# Side-chain replacements in a minibinder against lumazine synthase

The target is bacterial 6,7-dimethyl-8-ribityllumazine synthase.

Target sequence: MAGTPKAGDIPHLPGCRVLLVAAPYHAAIVAMLEAGARRVLDAAKVEVERAEVPGALEIPAAVALAHRLGRFDAHVALGCVVRGETFHFEIVAMESARGLVDLAVREGVIVGNGILTVDSLEQARVRADPAGEDRGGHAALAALRLLALRRSWEAGR

Starting binder: MSYKEQFIKILDELIEKYAENPNVKSFELIKDFLEKKLKKNPKLKKYLEKEYRGEEQLIGVAYMAVFNKKSGIVKNGKEFVEYYEKNIGKR

The predicted pose of the binder on its target:
């Protein structure tokens, strides 16, 4: 991904509602992800609501609960998982990603995955920086592109 | 001057230094600036760390202020604090 999403590449989706689900463990990193995501969502003219969960493993569950309420058109997941010396890193990274993929594929839930899984906080900062790789902005863009795709299919155009 | 107003002034300084530069960089420059300012005012530091739920999140909040100004979401530190309280800082 080459830099922050450009305004011309962001779908314009006024009236759509997007849930931003943040797990602020490594809070500075997640704040960077959120800043990038919010720039993209603002440019798309969507309405944004925020939910906060303790960690990355809770993000799929929060998205599932929100989906069942029927109030959101798309979701953006923001989190940061850093490799440690224990087995827990792999469980958190794998099961959070699997949870989101399962929701998307099995339930048709639109979710942009902005959960970083990295070897160090330095690596996380490089990826999260919205002036650089902007992984939060790209997660938001991915969600918006899927939403735009679905709406184009529903309109039969 | 209240602690909130003192923070708003720090955010305005951060914005002036880092948001208008098209190459305003990462986290590290903003982190270092904020840490330097708060070292000189430990009472404000303690207040802000409580208000923003920790040092790490406070640094992230300062980063958000700079980037939101760069992105045009807010015009200044006062608008950012209002934005944050409405959209992010809720429980």
């Amino acid at each position: 991904m080459a830099g922050t999403p450009k305004a011309g590449d962001i779908p314009h989706l006024p009236g759509c509602r997007v849930l931003l689900v943040a797990a602020p463990y490594h809070a500075a990193i997640v704040a960077m992800l959120e800043a990038g995501a919010r720039r993209v969502l603002d440019a798309a003219k969507v309405e944004v609501e925020r939910a906060e969960v303790p960690g990355a493993l809770e993000i799929p569950a929060a998205v599932a609960l929100a989906h069942r309420l029927g109030r959101f058109d798309a979701h953006v997941a923001l989190g940061c998982v850093v490799r440690g010396e224990t087995f827990h890193f792999e469980i958190v990274a794998m099961e959070s990603a699997r949870g989101l993929v399962d929701l998307a594929v099995r339930e048709g839930v639109i979710v942009g995955n902005g959960i970083l899984t990295v070897d160090s906080l330095e690596q996380a900062r490089v990826r999260a920086d919205p002036a650089g790789e902007d992984r939060g902005g790209h997660a938001a863009l991915a969600a918006l592109r899927l939403l735009a795709l679905r709406r184009s299919w529903e309109a039969g155009r | 001057m209240s602690y909130k107003e003192q923070f708003i002034k720090i955010l305005d300084e951060l914005i002036e230094k880092y948001a208008e530069n098209p190459n305003v960089k990462s986290f590290e420059l903003i982190k270092d600036f904020l840490e330097k300012k708060l070292k000189k005012n430990p009472k404000l530091k303690k207040y802000l760390e409580k208000e923003y739920r920790g040092e790490e999140q406070l640094i992230g909040v300062a980063y958000m202020a700079v980037f939101n100004k760069k992105s045009g979401i807010v015009k200044n530190g006062k608008e950012f604090v209002e934005y944050y309280e409405k959209n992010i800082g809720k429980r």

All structures and binding effects here are computed predictions, not measurements.

## I59Y and N68F

Together, I59Y and N68F are predicted to impair binding severely. Both positions lie in binder helix 4, and neither original residue holds a steady target contact. With the two aromatic rings added, the candidate has no reliable pose, so contacts cannot show which is responsible. The starting design remains the parent.

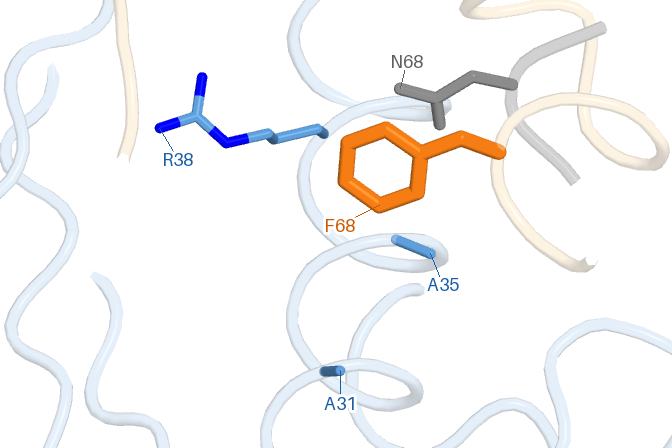
N68F near target A31, A35 and R38, with the old side chain gray, the new one orange and target residues blue. Here and below, any dashes link polar atoms that lie close in one sampled model; a bond that most other predictions lack is treated as absent in the text.

## F27D, E56W and M64L

Combining F27D, E56W and M64L is predicted to diminish binding sharply. In the parent, F27 of helix 2 rests against target A28, M32 and R125. On helix 4, E56 lies along target H26, A27 and A28 and hydrogen-bonds to the A27 backbone, while M64 meets target A31 and E34. The candidate cannot be placed with confidence. Putting a charge on a greasy patch and removing a hydrogen-bond acceptor are both plausible costs.

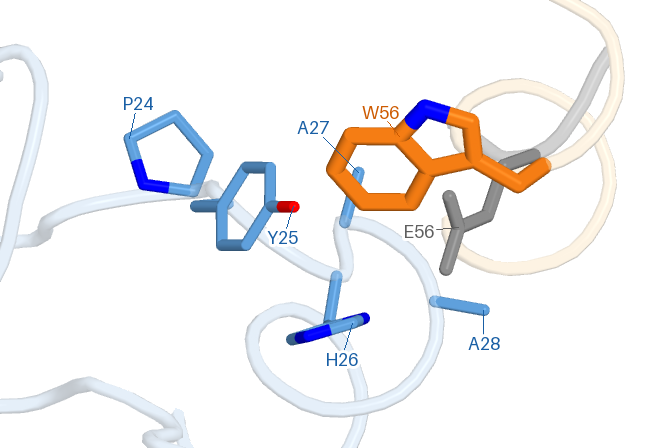
E56W overlaid on the parent's pose, beside target H26, A27 and A28.

## S26E, E56I and I73R

S26E, E56I and I73R are predicted to impair binding greatly. Binder S26 has no steady partner, and loop residue I73 only grazes target R38, R39 and D42. No dependable pose emerges, but isoleucine cannot reproduce the side-chain hydrogen bond of binder E56, and R73 might be repelled by the target's arginines.

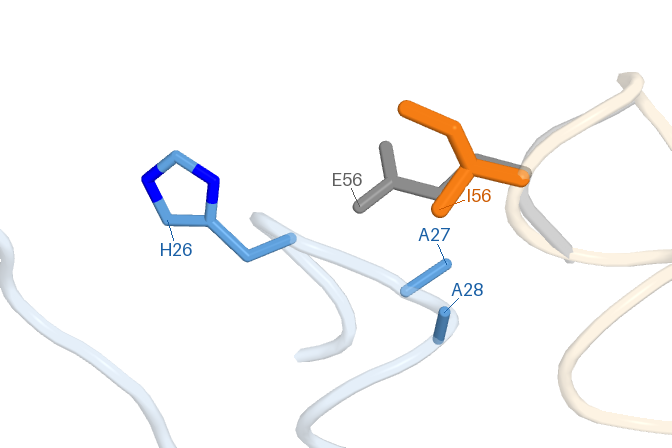
E56I superimposed on the parent's pose, with target H26, A27 and A28.

## N68F and S71N

Pairing N68F with S71N is predicted to boost binding substantially. Where N68 had no steady contact, F68 reaches from helix 4 to target A35 and R38, whose methyl group and aliphatic stem suit an aromatic ring. N71 touches target R39, as serine did. Elsewhere, binder I73 settles against target R39, and binder E56 gains a hydrogen bond to the target A28 backbone.

This candidate becomes the parent. Since it contains N68F, I59Y looks the likelier cause of the first candidate's loss.

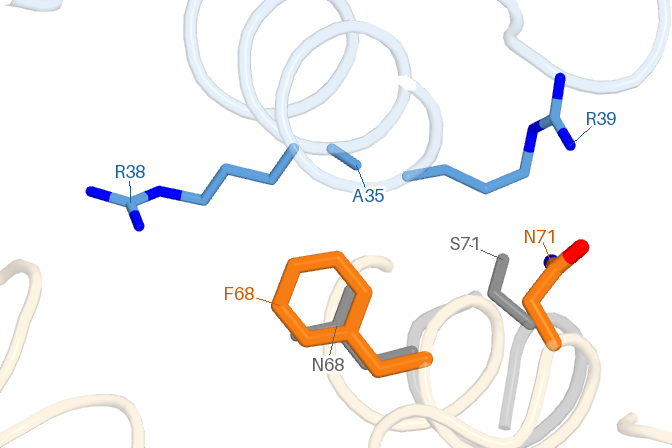
N68F and S71N beside target A35, R38 and R39.

## F27Y, E56Y and G60Y

Introducing F27Y, E56Y and G60Y is predicted to impair binding heavily. Binder G60, in helix 4, just brushes target A28 and A31, so there may be no room for a ring. The candidate also gives up the E56 carboxylate and adds a hydroxyl to the ring facing target M32. Without a trustworthy pose, these explanations stay tentative.

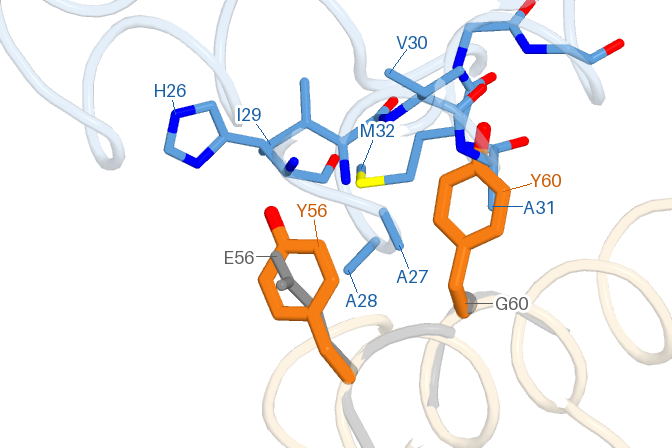
E56Y and G60Y laid onto the parent's pose, along target H26 through E34.

## P22F, V24E and Q57E

P22F, V24E and Q57E are jointly predicted to improve binding. In the binder loop, P22 had no steady contact and V24 only skimmed target D129; now F22 and E24 both lie against target A131. E57, in helix 4, keeps glutamine's contact with target A27. Wider coverage of the target loop may explain the gain, though no replacement is isolated. All three pass into the new parent.

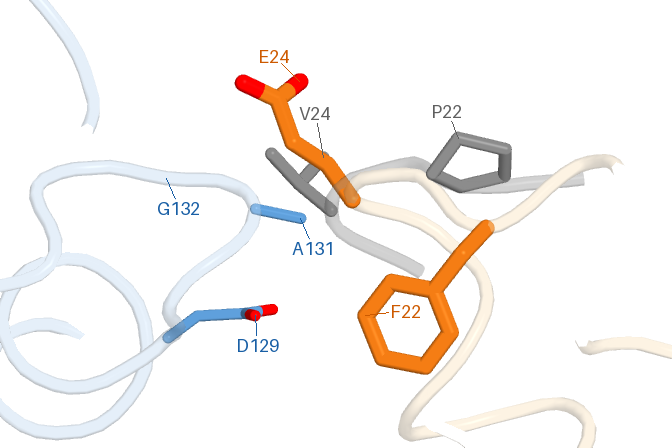
V24E and P22F near target D129, A131 and G132.

## F22H and F68V

The F22H and F68V pair is predicted to diminish binding. H22 makes only glancing contact with target D129 and A131, and V68 no longer reaches target A35 or R38. Binder M64 picks up target A35, but binder I73 and Y83 lose their holds on target R39 and R38, respectively. Reduced nonpolar contact is a reasonable explanation.

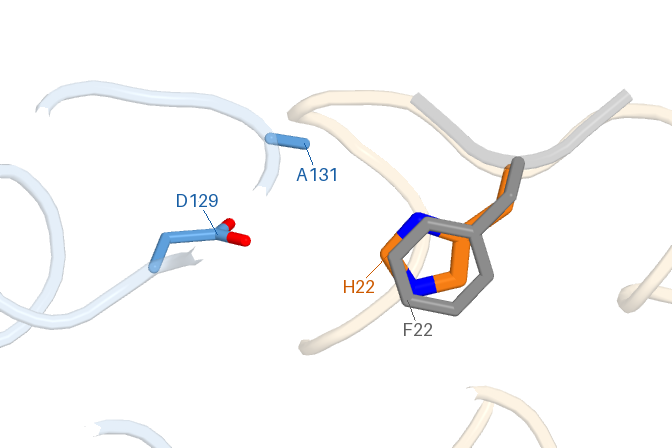
F22H next to target D129 and A131.

## E56V, Y63N and I88R

A candidate carrying E56V, Y63N and I88R is predicted to have drastically impaired binding. In the parent, Y63 of helix 4 covers target M32 and P130 and hydrogen-bonds to D129, while I88 of helix 5 leans on target E34, R38 and R50. No convincing pose is found. Losing the tyrosine, losing the E56 carboxylate and bringing positive charge near target arginines could each contribute.

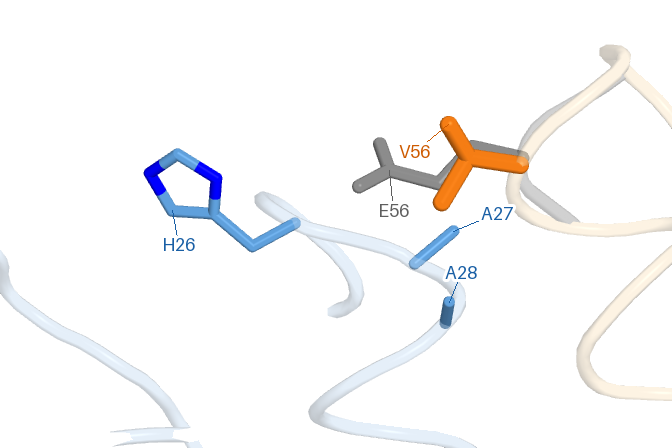
E56V placed on the parent's pose, facing target H26, A27 and A28.

## E28P and E56M

E28P with E56M is predicted to impair binding. P28 loses the salt bridge to target R125, and proline may also strain binder helix 2. M56 touches only target A28, with no backbone hydrogen bond. Binder M64 gains target A35, but binder R53 ends up near the like charge of target R50. The lost polar pairings probably matter.

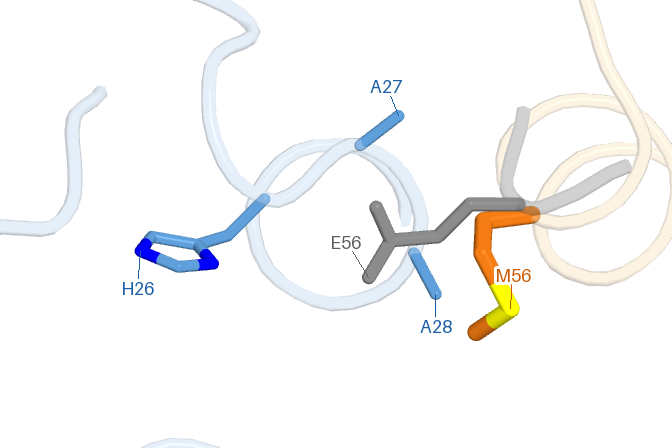
E56M beside target H26, A27 and A28.

## E24K, R53H and Y83W

Taken together, E24K, R53H and Y83W are predicted to diminish binding. K24 keeps target A131 and adds G132. In another binder loop, H53 drops the salt bridge to target E52, which binder R91 takes over. On helix 5, W83 still touches target R38 but lacks tyrosine's hydrogen bond. Binder N87 and I88 also release that arginine, so its disrupted surroundings may account for the decline.

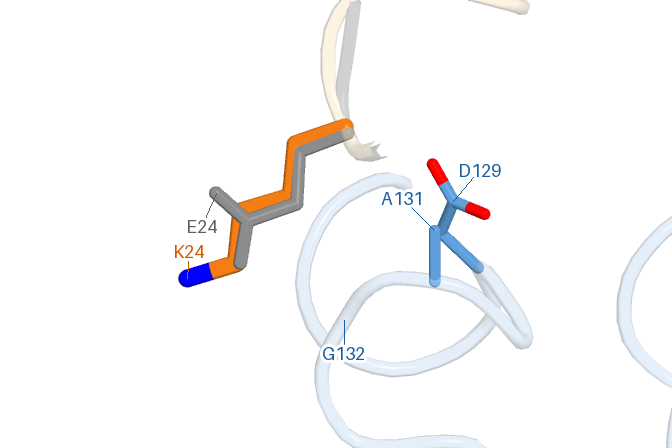
E24K with target D129, A131 and G132.

## F22Y and F67Y

F22Y and F67Y are predicted to leave binding about the same. Y22 adds hydrogen bonds to target D129 and the A131 backbone. Y67, in helix 4, retains phenylalanine's contacts with target A35, R39 and P130, while binder I88 loses target E34. The new bonds may merely repay the cost of taking polar groups out of water. The parent is kept.

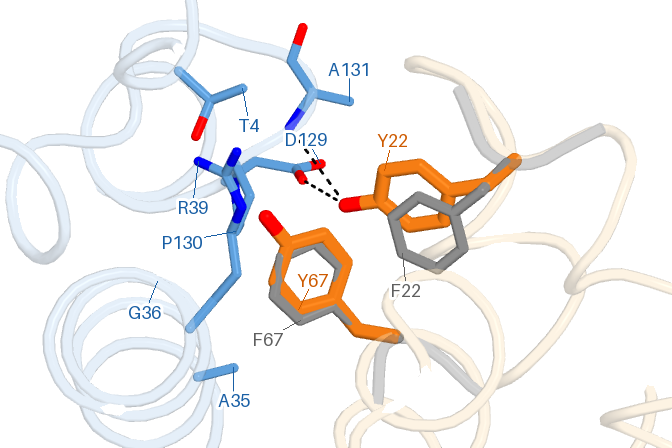
F67Y and F22Y among target A35, R39, D129, P130 and A131.

## E24K and F68D

E24K plus F68D is predicted to diminish binding steeply. K24 still meets target A131. D68 forms a salt bridge with target R38 but gives up the ring's fit against A35 and R38. Binder M64, I73 and N87 also lose contacts with target E34, R39 and R38, respectively. A charge pair appears to be a poor substitute for aromatic surface here.

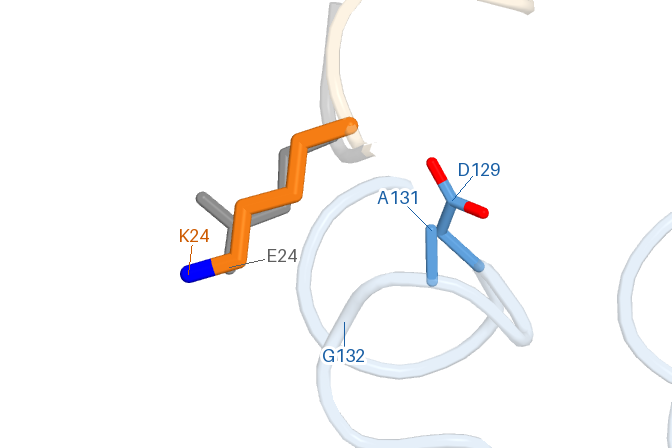
E24K alongside target D129, A131 and G132.

## E56D and F68D

The combination of E56D and F68D is predicted to impair binding severely. D56 hydrogen-bonds to the backbone of target A27 and A28, though it leaves H26. D68 again pairs with target R38, while binder I73, N87 and I88 shed contacts. F68D, shared with the previous candidate, is the leading suspect.

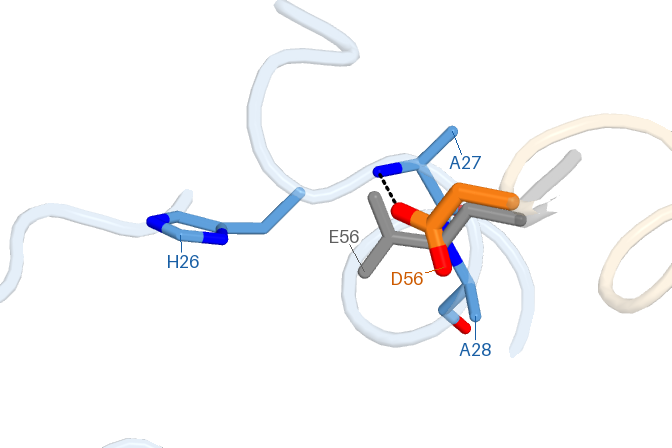
E56D near target H26, A27 and A28.

## E24K and K43E

With E24K and K43E, predicted binding hardly changes. K24 touches target A131 as glutamate does, and position 43, in binder helix 3, has no steady contact either way. The parent stays. This tolerance of K24 strengthens the case against F68D.

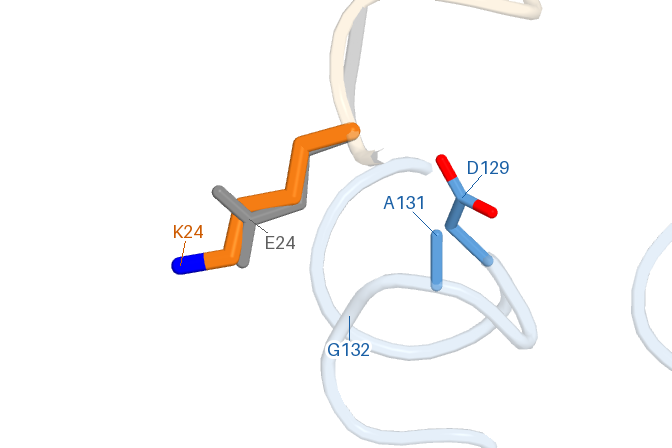
E24K facing target D129, A131 and G132.

## E28D and E56D

E28D and E56D are predicted to preserve binding at roughly the parent's level. D28 maintains the salt bridge with target R125, and D56 bonds to the backbone of target A27 and A28. At both positions, the carboxylate seems to matter more than chain length. Neither replacement is carried forward.

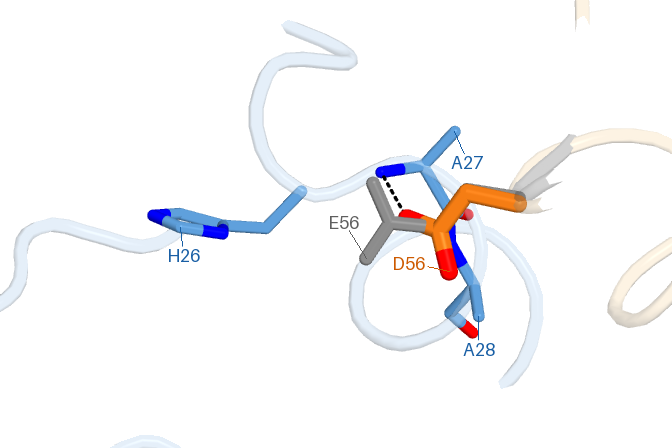
E56D against target H26, A27 and A28.

## E24K, E56D and E57Q

Little change in binding is predicted for E24K, E56D and E57Q. K24 touches target A131 and G132, D56 repeats its backbone bonds, and Q57 stays against target A27. The parent is retained. The tolerated return to glutamine hints that the earlier gain came mainly from the binder loop.

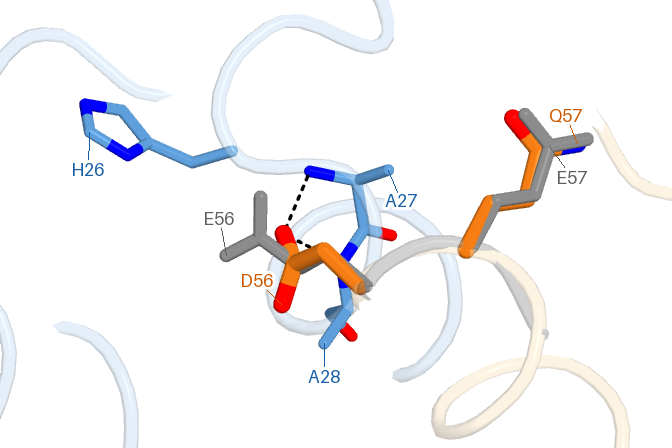
E56D and E57Q beside target H26, A27 and A28.

## E24L and F67W

E24L with F67W is predicted to be about neutral for binding. L24 extends from target A131 to D129 and G132. W67 keeps phenylalanine's partners, reaches target T4 and hydrogen-bonds to the target A35 backbone. Binder M64 gains target A35, and binder N71 bonds to target R39. The contacts do not explain why no gain follows, and the parent stands.

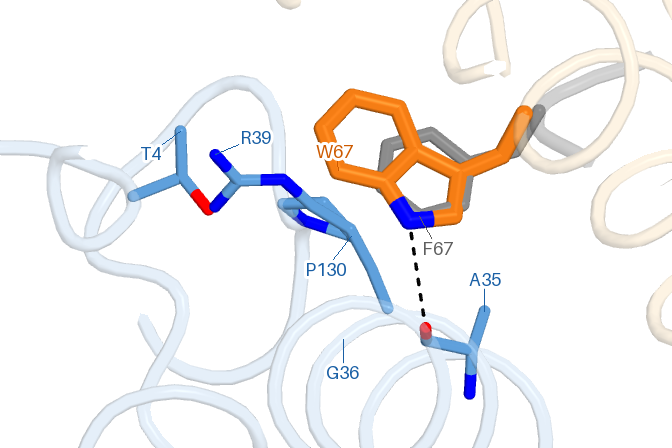
F67W amid target T4, A35, G36, R39 and P130.

## What the target wants from a binder

The best design overall carries P22F, V24E, Q57E, N68F and S71N, which together are predicted to improve binding greatly over the start, with a confidently modelled interface.

Final binder: MSYKEQFIKILDELIEKYAENFNEKSFELIKDFLEKKLKKNPKLKKYLEKEYRGEEELIGVAYMAVFFKKNGIVKNGKEFVEYYEKNIGKR

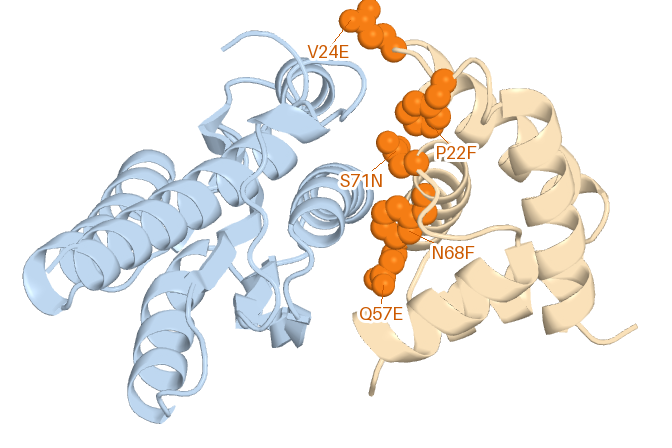
The whole final complex, with the target pale blue, the binder pale orange and side chains changed from the start as orange spheres.

The predictions favor a largely aromatic binder face: F27 and Y63 around target M32, and F67 and F68 around target A35, R38 and R39. Phenylalanine at 68 has the clearest support, since candidates with valine or aspartate there fall back. Binder position 67 accepts larger aromatics without evident benefit. Beside target A131, binder position 22 suits phenylalanine or tyrosine, while 24 tolerates acidic, basic or nonpolar residues.

Around that face, the predictions favor a binder carboxylate at 56 for the target backbone at A27, and another at 28 for target R125. They also support keeping binder R53 paired with target E52, and binder Y83, N87 and I88 around target R38. They disfavor candidates with nonpolar or aromatic residues at 56, or tyrosine at 59 or 60. Because the replacements come in groups, each of these preferences remains an inference.